The target is a Nudix hydrolase domain-containing protein from Bacillota.

Target sequence: MRVIRREEIYRGRVITVRRDLIELDGKERVWDVVAHPGAVVVLPVDGDDVLLVRQYRYAAGEALLELVAGACEPGEDPAETAQRELQEEAGFRAGRLTKLAEFYSAPGFCTEKLHLFAAEELTPSRLPMDEDERIELVRLPLDEVVRMAVAGELRDAKTLAGVLLYARLRGR

Starting binder sequence: SRIEAAKKRVKEEFHRLEDEAYNAFKEFAKKVDKDDPEQKAEYQREKKALRSHHRELWREERRLLRELDQ

This is the structural model for those sequences.
């Protein structure tokens, strides 16, 4: 496979859309790609409880119950992003961050790689949120969140992945 | 252990430094009219400065914690 050319179609605040013309097996193909900076997913644990956020997702047209998440910024490594997002969205700092996994959110068309962390030893510590964000903090027992995942009540892929992976690692 | 106690003190000190910076930002933010474009811009600059300071503090905290593990 060989890239013949890349054309930027759109550049937004967060994503860039490009069109790649490639040669594969002697044939030309067009691939539309959404370029996205990396992001983190944070599973905040407090004893047997997990902290989640509920927020409206414009693209989905509904409010979703999710793990803490946010895009990496220039000059941040993923652990730095994880701590910052935890403080911004949940109002806690982690005394211990453990990286659990890396995975792509939608690799068929998007470059976004997610870095999953468990956050433990939580203490109240806050950073300001973006002014237009409306995020509700929700505390639930881990077993209840796992039940919700199994029952199809969680509708966000990174949240399903994070909750179920963490539960499995804990032997639950 | 002595190492775990030292780590706890490092975490507590950096938590205190973070709280100090956030409280100063909170006092500044109380006086901002976010419907005023100039004040909103100043708010965004101070928020960015706070985030950068937080990142520097946490980098130093992590460095010290790593040194204690050695």
């Amino acid at each position: 496979m060989r890239v013949i050319r890349r054309e930027e179609i759109y550049r937004g605040r967060v994503i860039t859309v490009r069109r790649d013309l490639i040669e594969l097996d002697g044939k030309e193909r067009v691939w539309d790609v959404v370029a996205h900076p990396g992001a983190v997913v944070v599973l905040p644990v407090d004893g047997d409880d997990v902290l989640l956020v509920r927020q409206y997702r414009y693209a989905a047209g509904e409010a979703l119950l999710e793990l803490v998440a946010g895009a990496c910024e220039p000059g941040e490594d993923p652990a730095e992003t994880a701590q910052r997002e935890l403080q911004e969205e949940a109002g806690f700092r982690a005394g211990r961050l453990t990286k659990l996994a890396e995975f792509y959110s939608a690799p068929g068309f998007c470059t976004e790689k997610l870095h999953l962390f468990a956050a433990e030893e939580l203490t109240p510590s806050r950073l300001p949120m973006d002014e237009d964000e409306r995020i509700e903090l929700v505390r639930l027992p881990l077993d209840e969140v796992v039940r919700m995942a199994v029952a199809g009540e969680l509708r966000d892929a990174k949240t399903l992945a994070g909750v179920l992976l963490y539960a499995r690692l804990r032997g639950r | 252990s002595r190492i775990e106690a030292a780590k706890k003190r490092v975490k507590e000190e950096f938590h205190r430094l973070e709280d100090e910076a956030y409280n100063a930002f909170k006092e500044f933010a109380k006086k901002v009219d976010k419907d005023d474009p100039e004040q909103k811009a100043e708010y965004q600059r101070e928020k960015k400065a706070l985030r950068s300071h937080h990142r520097e503090l946490w980098r130093e905290e992590r460095r010290l914690l790593r040194e204690l593990d050695q």

All structures and binding outcomes here are computed, and none has been measured.

Q: The first trial changes the binder's Lys40 to Val and Arg62 to Gln, both in helix 2. Lys40 forms a salt bridge with the target's Glu131, and Arg62 with its Asp77 and Glu80. Is this a predicted improvement or a regression over the starting design, our initial reference?

A: Neither; it performs on par, and the reference stays. The new residues make no steady contact with the target, so these salt bridges seem dispensable, perhaps because water competes for exposed charges.

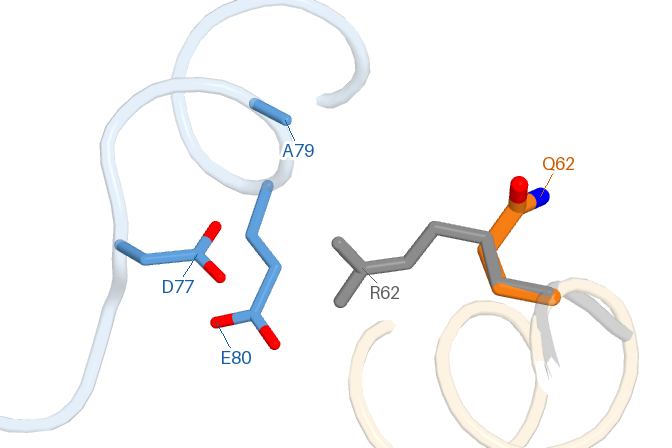
Arg62 to Gln near the target's Asp77 and Glu80, with the old side chain gray, the new one orange and target residues blue. In every panel, a dashed line is a polar contact in that particular model; a bond that most other predictions lack is treated as absent in the text.

Q: The binder's Glu18, in helix 1, hydrogen-bonds to the target's Gln87 and Ser125 and pairs with its Arg93. Arg55, in helix 2, rests against the target's Glu76 and Glu80. How does binding shift, if at all, with Glu18 to Asp and Arg55 to Tyr?

A: Predicted binding shifts sharply downward. Asp18 holds only the target's Ser125, Tyr55 lies against Glu80, and the binder's Lys11 loses its polar contacts. Aspartate may be too short, and tyrosine removes a positive charge beside an acidic patch, but their effects cannot be separated.

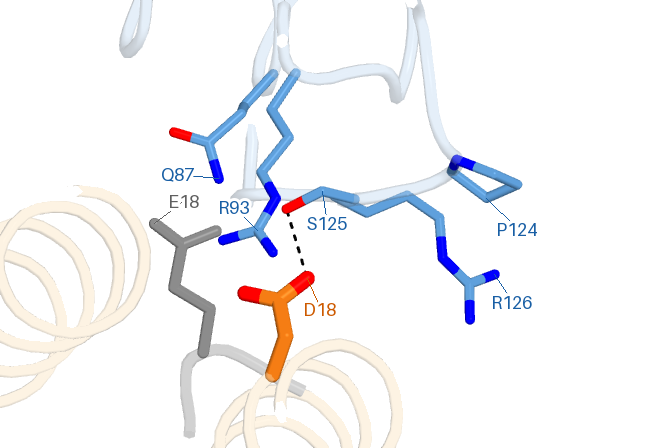
Glu18 to Asp, with the target's Gln87, Arg93 and Ser125.

Q: The binder's Arg59, in helix 2, hydrogen-bonds to the backbone of the target's Gly75 and forms a salt bridge with Glu80. If Arg59 to Ser were made, would binding suffer?

A: Yes, it is predicted to suffer. Ser59 only grazes the target's Glu80, and new contacts elsewhere do not compensate. Arginine's reach and charge probably both matter here.

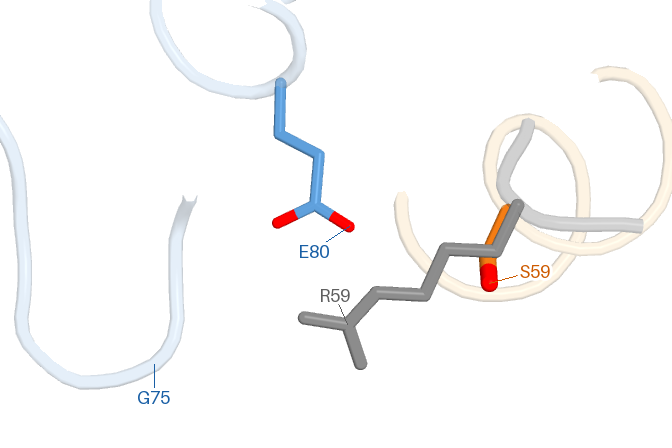
Arg59 to Ser, with the target's Gly75 and Glu80.

Q: The binder's Leu50, in helix 2, nestles against the target's loop residues Leu127 and Pro128. Does Leu50 to Tyr make a better or a worse binder?

A: A much worse one, by prediction. The model cannot place the variant reliably, so its contacts are unknown. A long, hydroxyl-tipped ring may not fit where leucine meets this nonpolar patch.

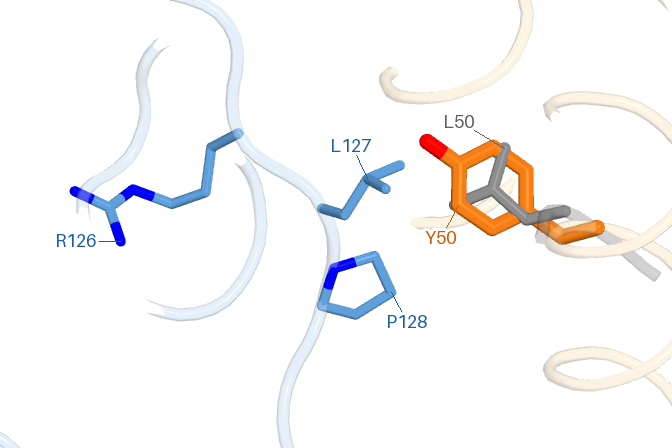
Leu50 to Tyr, with the target's Leu127 and Pro128.

Q: The next trial combines Lys11 to Trp in helix 1 with Arg51 to Gln and Glu61 to Trp in helix 2. Lys11 engages the target's Gly95 backbone and Glu121, Arg51 pairs with its Glu73 and Glu88, and Glu61 with its Arg93. Is the variant predicted to bind more strongly?

A: No, it appears to bind far more weakly, with no trustworthy bound arrangement. Each mutation removes a charge that complements the target, and the tryptophans add bulk; any of them could be responsible.

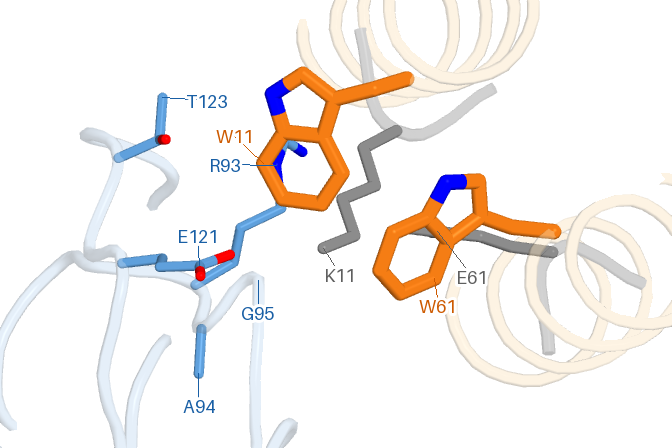
Lys11 to Trp and Glu61 to Trp, with the target's Arg93, Gly95 and Glu121.

Q: In helix 1, the binder's His15 touches the target's Arg93 and hydrogen-bonds to its Pro124 backbone, while Tyr22 covers the target's Arg126, Leu127 and Pro128. Lys40 pairs with the target's Glu131. Is His15 to Glu, with Tyr22 to Asp and Lys40 to Thr, an improvement or a regression?

A: A predicted regression. Glu15 and Asp22 merely brush the target, Thr40 has no steady partner, and the binder's Glu18 loses its bond to the target's Gln87. Since losing Lys40 is tolerated in the first trial, the helix 1 mutations are the likelier cause.

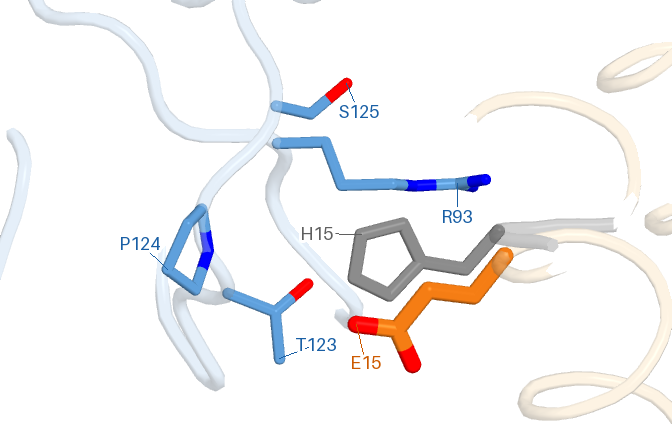
His15 to Glu, with the target's Arg93, Thr123 and Pro124.

Q: The binder's Arg62 pairs with the target's Asp77 and Glu80. How does binding shift with Arg62 to Gln alone?

A: It hardly shifts in the prediction, and the reference stays. Gln62 again finds no lasting partner. The target's Glu80 is also served by the binder's Arg59, which may make Arg62 redundant.

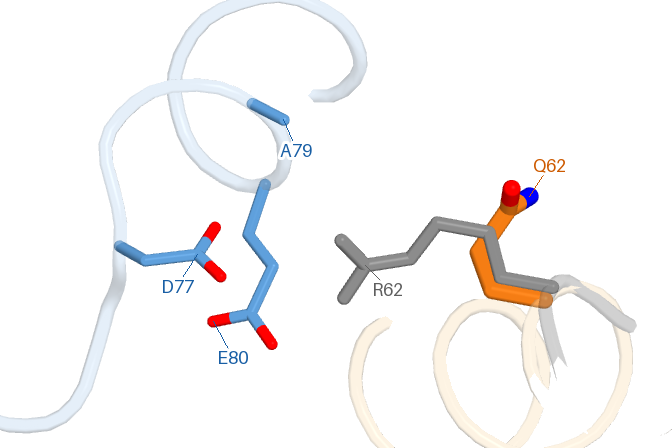
Arg62 to Gln, with the target's Asp77 and Glu80.

Q: The binder's Glu18 and Glu61 both pair with the target's Arg93, and Arg55 lies against its Glu76 and Glu80. Would binding suffer with Glu18 to Arg, Arg55 to Phe and Glu61 to Ser?

A: Yes, it is expected to suffer badly, and no dependable complex emerges. The target's Arg93 would lose its acidic partners and face another arginine, a plausible cause, though Phe55 may contribute too.

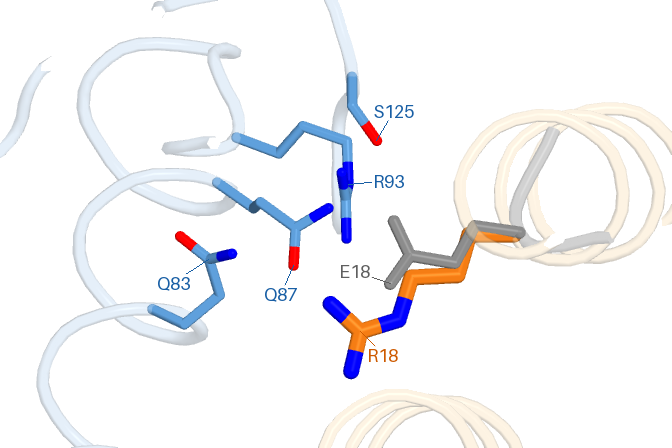
Glu18 to Arg, with the variant laid onto the earlier design's pose beside the target's Gln87, Arg93 and Ser125.

Q: The binder's Glu18 engages the target's Gln87, Ser125 and Arg93. Arg51 pairs with the target's Glu73 and Glu88 but sits near its like-charged Arg84. Do Glu18 to Gln and Arg51 to Lys make a better or a worse binder?

A: A better predicted binder, which becomes the reference. Gln18 keeps only the hydrogen bond to the target's Gln87, and Lys51 pairs with Glu88. Lysine's smaller charged tip may sit more comfortably near the target's Arg84, but neither mutation is tested alone.

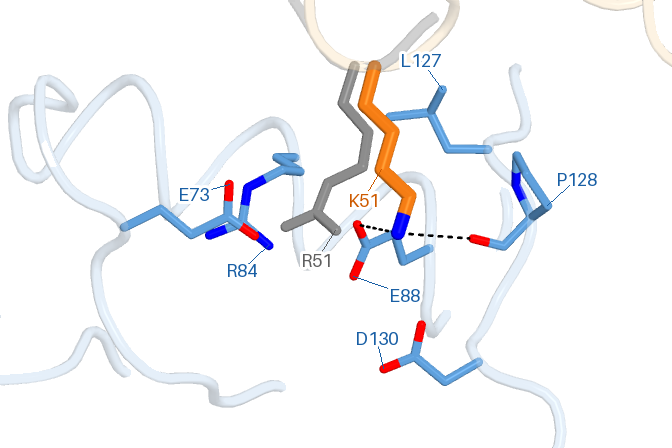
Arg51 to Lys, with the target's Glu73, Arg84 and Glu88.

Q: The binder's Trp58, in helix 2, lies across the target's helical Ala79, Glu80 and Gln83 and reaches its strand residue Leu97. Is the Trp58 to Lys variant predicted to bind more strongly?

A: No, it appears far weaker, and its placement is uncertain. A thin, charged chain probably cannot replace a broad ring on this surface, even with the target's Glu80 nearby.

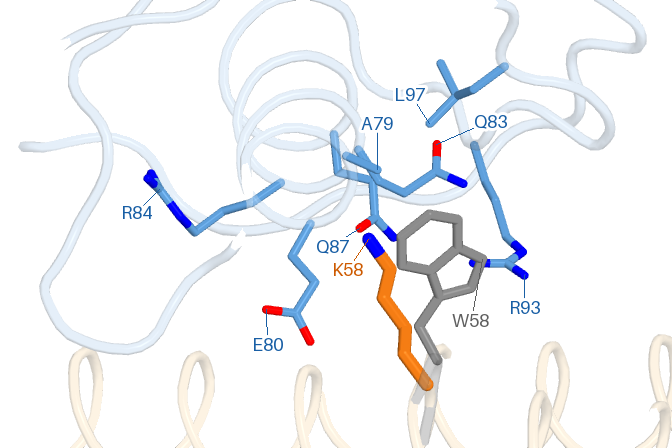
Trp58 to Lys, with the target's Ala79, Glu80, Gln83 and Leu97.

Q: The binder's Lys47, in helix 2, touches the target's Pro128 and pairs with its Asp130, while Trp58 covers the patch around the target's Gln83. Is Lys47 to Tyr together with Trp58 to Lys an improvement or a regression?

A: A large predicted regression, again without a reliable pose. Lys58 does comparable damage alone, so little can be learned about Tyr47.

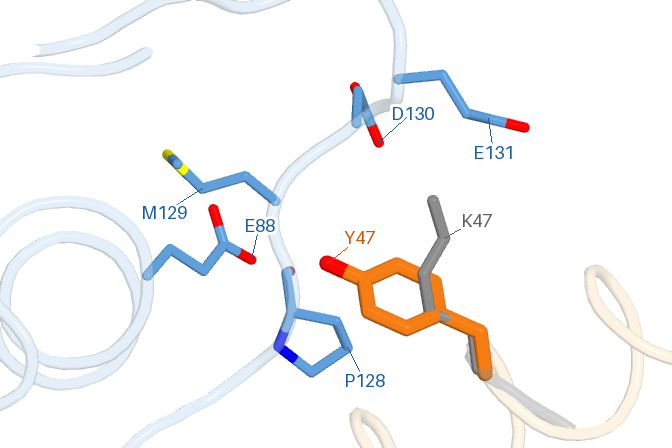
Lys47 to Tyr, with the variant laid onto the earlier design's pose beside the target's Pro128 and Asp130.

Q: In the reference, the binder's His15 touches the target's Arg93 and Thr123 and hydrogen-bonds to its Pro124 backbone. How does binding shift with His15 to Asn?

A: Predicted binding shifts upward, and Asn15 joins the reference. It keeps only the contact with the target's Arg93, so the contacts do not explain the gain. A smaller, neutral polar group may simply fit more easily.

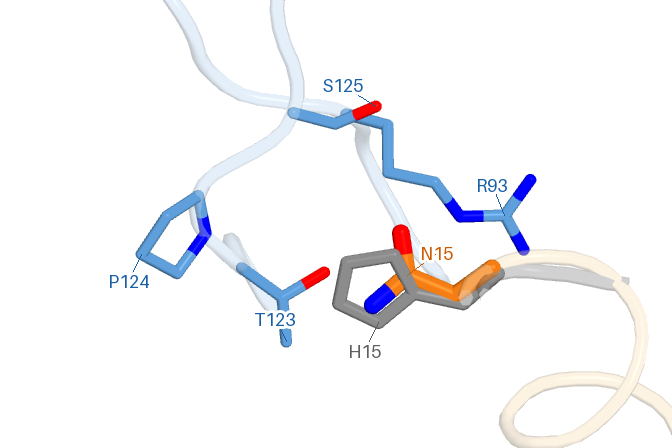
His15 to Asn, with the target's Arg93, Thr123 and Pro124.

Q: Along helix 2, the binder's Tyr43 grazes the target's Glu131, Leu50 meets its Leu127 and Pro128, and Glu61 pairs with its Arg93. Would binding suffer with Tyr43 to Ser, Leu50 to Glu and Glu61 to Arg?

A: Yes, severely, according to the model. Glu50 touches only the target's Pro128, and Ser43 and Arg61 have no steady partners. The binder's Asp19 picks up the target's Arg93, but Lys11 and Lys47 lose salt bridges. A charge on the nonpolar patch and a reversed charge near the target's Arg93 are both plausible causes.

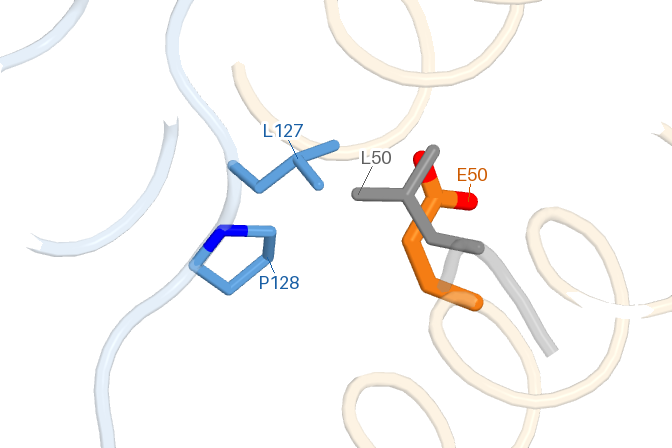
Leu50 to Glu, with the target's Leu127 and Pro128.

Q: Does Glu61 to Asp, at the binder's helix 2 salt bridge with the target's Arg93, make a better or a worse binder?

A: A much worse predicted binder. Asp61 makes no steady contact, the binder's Lys11 loses its bond to the target's Gly95, and Trp58 slips off the target's Leu97. The charge is unchanged, so glutamate's extra length seems essential; aspartate is also less favorable in helices.

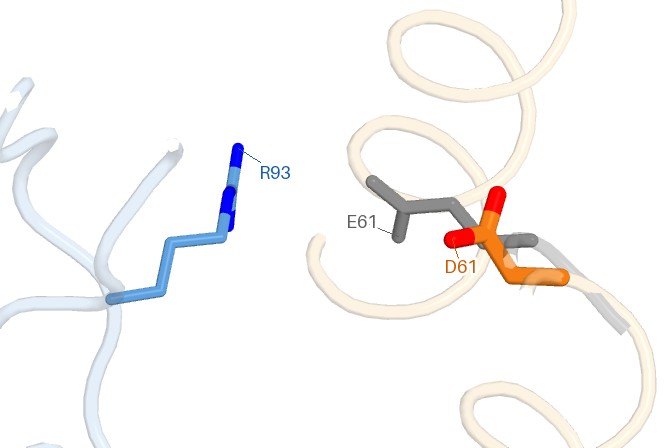
Glu61 to Asp, with the target's Arg93.

Q: The binder's Phe25, in helix 1, rests on the target's Pro128. Arg55 now pairs with the target's Glu76 and touches its Glu80. Are Phe25 to Leu and Arg55 to Met predicted to strengthen binding?

A: No, binding appears weaker. Leu25 scarcely reaches the target's Pro128, and Met55 lies against Glu76, Glu80 and Arg84 without a salt bridge. The binder's Trp58 also loses the target's Ala79 and Leu97. Either the missing ring or the missing charge could matter.

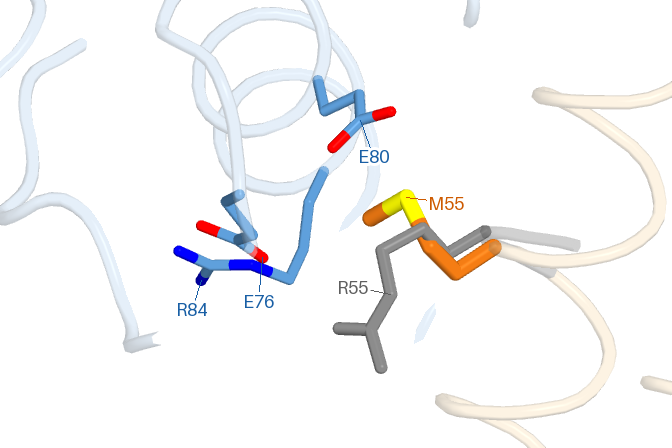
Arg55 to Met, with the target's Glu76, Glu80 and Arg84.

Q: The binder's Asp19, in helix 1, brushes the target's Pro124 and Ser125, Phe25 touches its Pro128, and Arg59 holds its Gly75 and Glu80. Is Asp19 to Ser, with Phe25 to Leu and Arg59 to Asn, an improvement or a regression?

A: A large predicted regression. Ser19 and Leu25 roughly preserve the old contacts, while Asn59 has no steady partner. Losing Arg59 is the leading suspect, since serine there also hurts, though the other mutations may add to the drop.

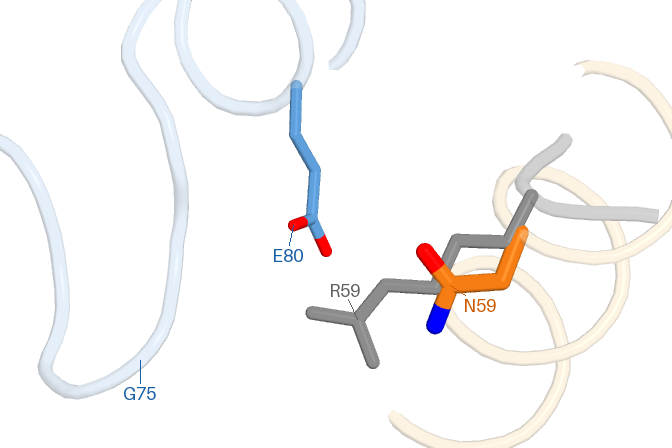
Arg59 to Asn, with the target's Gly75 and Glu80.

Q: In helix 2, the binder's Gln44 lightly touches the target's Glu131, and Arg55 engages its Glu76 and Glu80. How does binding shift with Gln44 to Val and Arg55 to Asn?

A: It shifts downward in the prediction. Val44 makes no lasting contact, Asn55 only hydrogen-bonds to the target's Glu76, and the binder's Trp58 again loses the target's Ala79 and Leu97. Every replacement of Arg55 accompanies a loss, suggesting that its charge matters, although it is never changed alone.

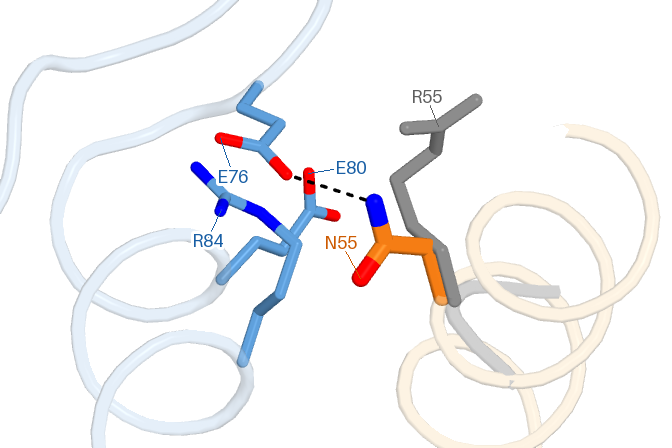
Arg55 to Asn, with the target's Glu76, Glu80 and Arg84.

Q: The binder's Gln18 hydrogen-bonds to the target's Gln87. In helix 2, His54 touches the target's Leu127, and Trp58 covers its Ala79, Glu80, Gln83 and Leu97. Would binding suffer with Gln18 to Glu, His54 to Phe and Trp58 to Phe?

A: No, it is predicted to improve, and this variant becomes the reference. Glu18 regains the target's Ser125 and Arg93, Phe54 lies against Gln87 and Leu127, and Phe58 keeps the old patch except for Leu97. The binder's Asn15 also gains hydrogen bonds to the target's Thr123 and Pro124 backbone. The restored salt bridge and a more nonpolar ring at 54 may both help, but no mutation can be credited alone.

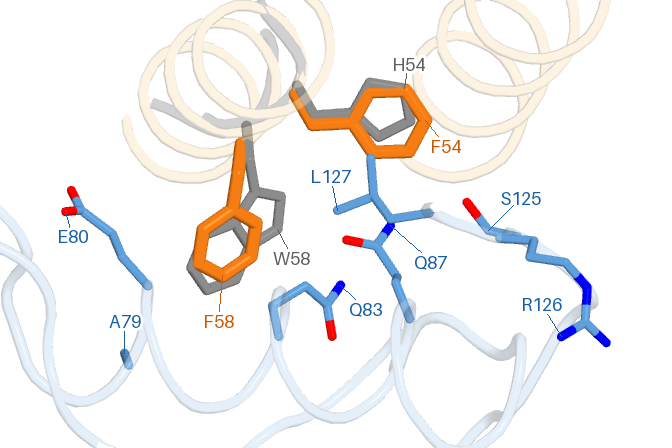
Trp58 to Phe and His54 to Phe, with the target's Ala79, Glu80, Gln83, Gln87 and Leu127.

Q: Which design is best overall?

A: The last reference, predicted to bind far better than the start. It carries His15 to Asn, Arg51 to Lys, His54 to Phe and Trp58 to Phe, with position 18 back at its original glutamate.

Final binder sequence: SRIEAAKKRVKEEFNRLEDEAYNAFKEFAKKVDKDDPEQKAEYQREKKALKSHFRELFREERRLLRELDQ

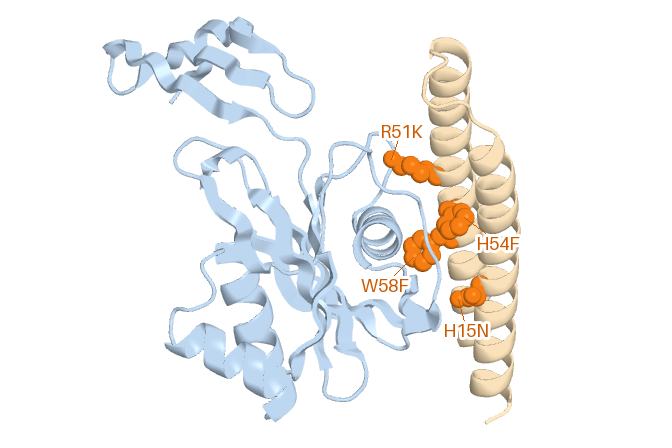
The whole final complex, with the target pale blue, the binder pale orange and side chains that differ from the start as orange spheres.

Q: What does this target want from a binder?

A: The predictions favor nonpolar contacts surrounded by charges of the right length. The binder's Leu50 meets the target's Leu127 and Pro128, with Tyr22, Phe25 and Phe54 on the same loop, and an aromatic ring at 58 covers the helix around the target's Gln83. The target's Arg93 is best served by glutamate at binder position 61, with Asn15 nearby and glutamate or glutamine at 18 reaching the target's Gln87. The acidic patch formed by the target's Glu73, Glu76, Glu80 and Glu88 suits the binder's Lys51, Arg55 and Arg59. The binder's Lys40 and Arg62 appear optional.

The clearest predicted changes to avoid are tyrosine at 50, lysine at 58, serine at 59 and aspartate at 61. Combined mutations also caution, less firmly, against acids at 15, 22 or 50, aspartate at 18, arginine at 18 or 61, and a neutral residue at 55.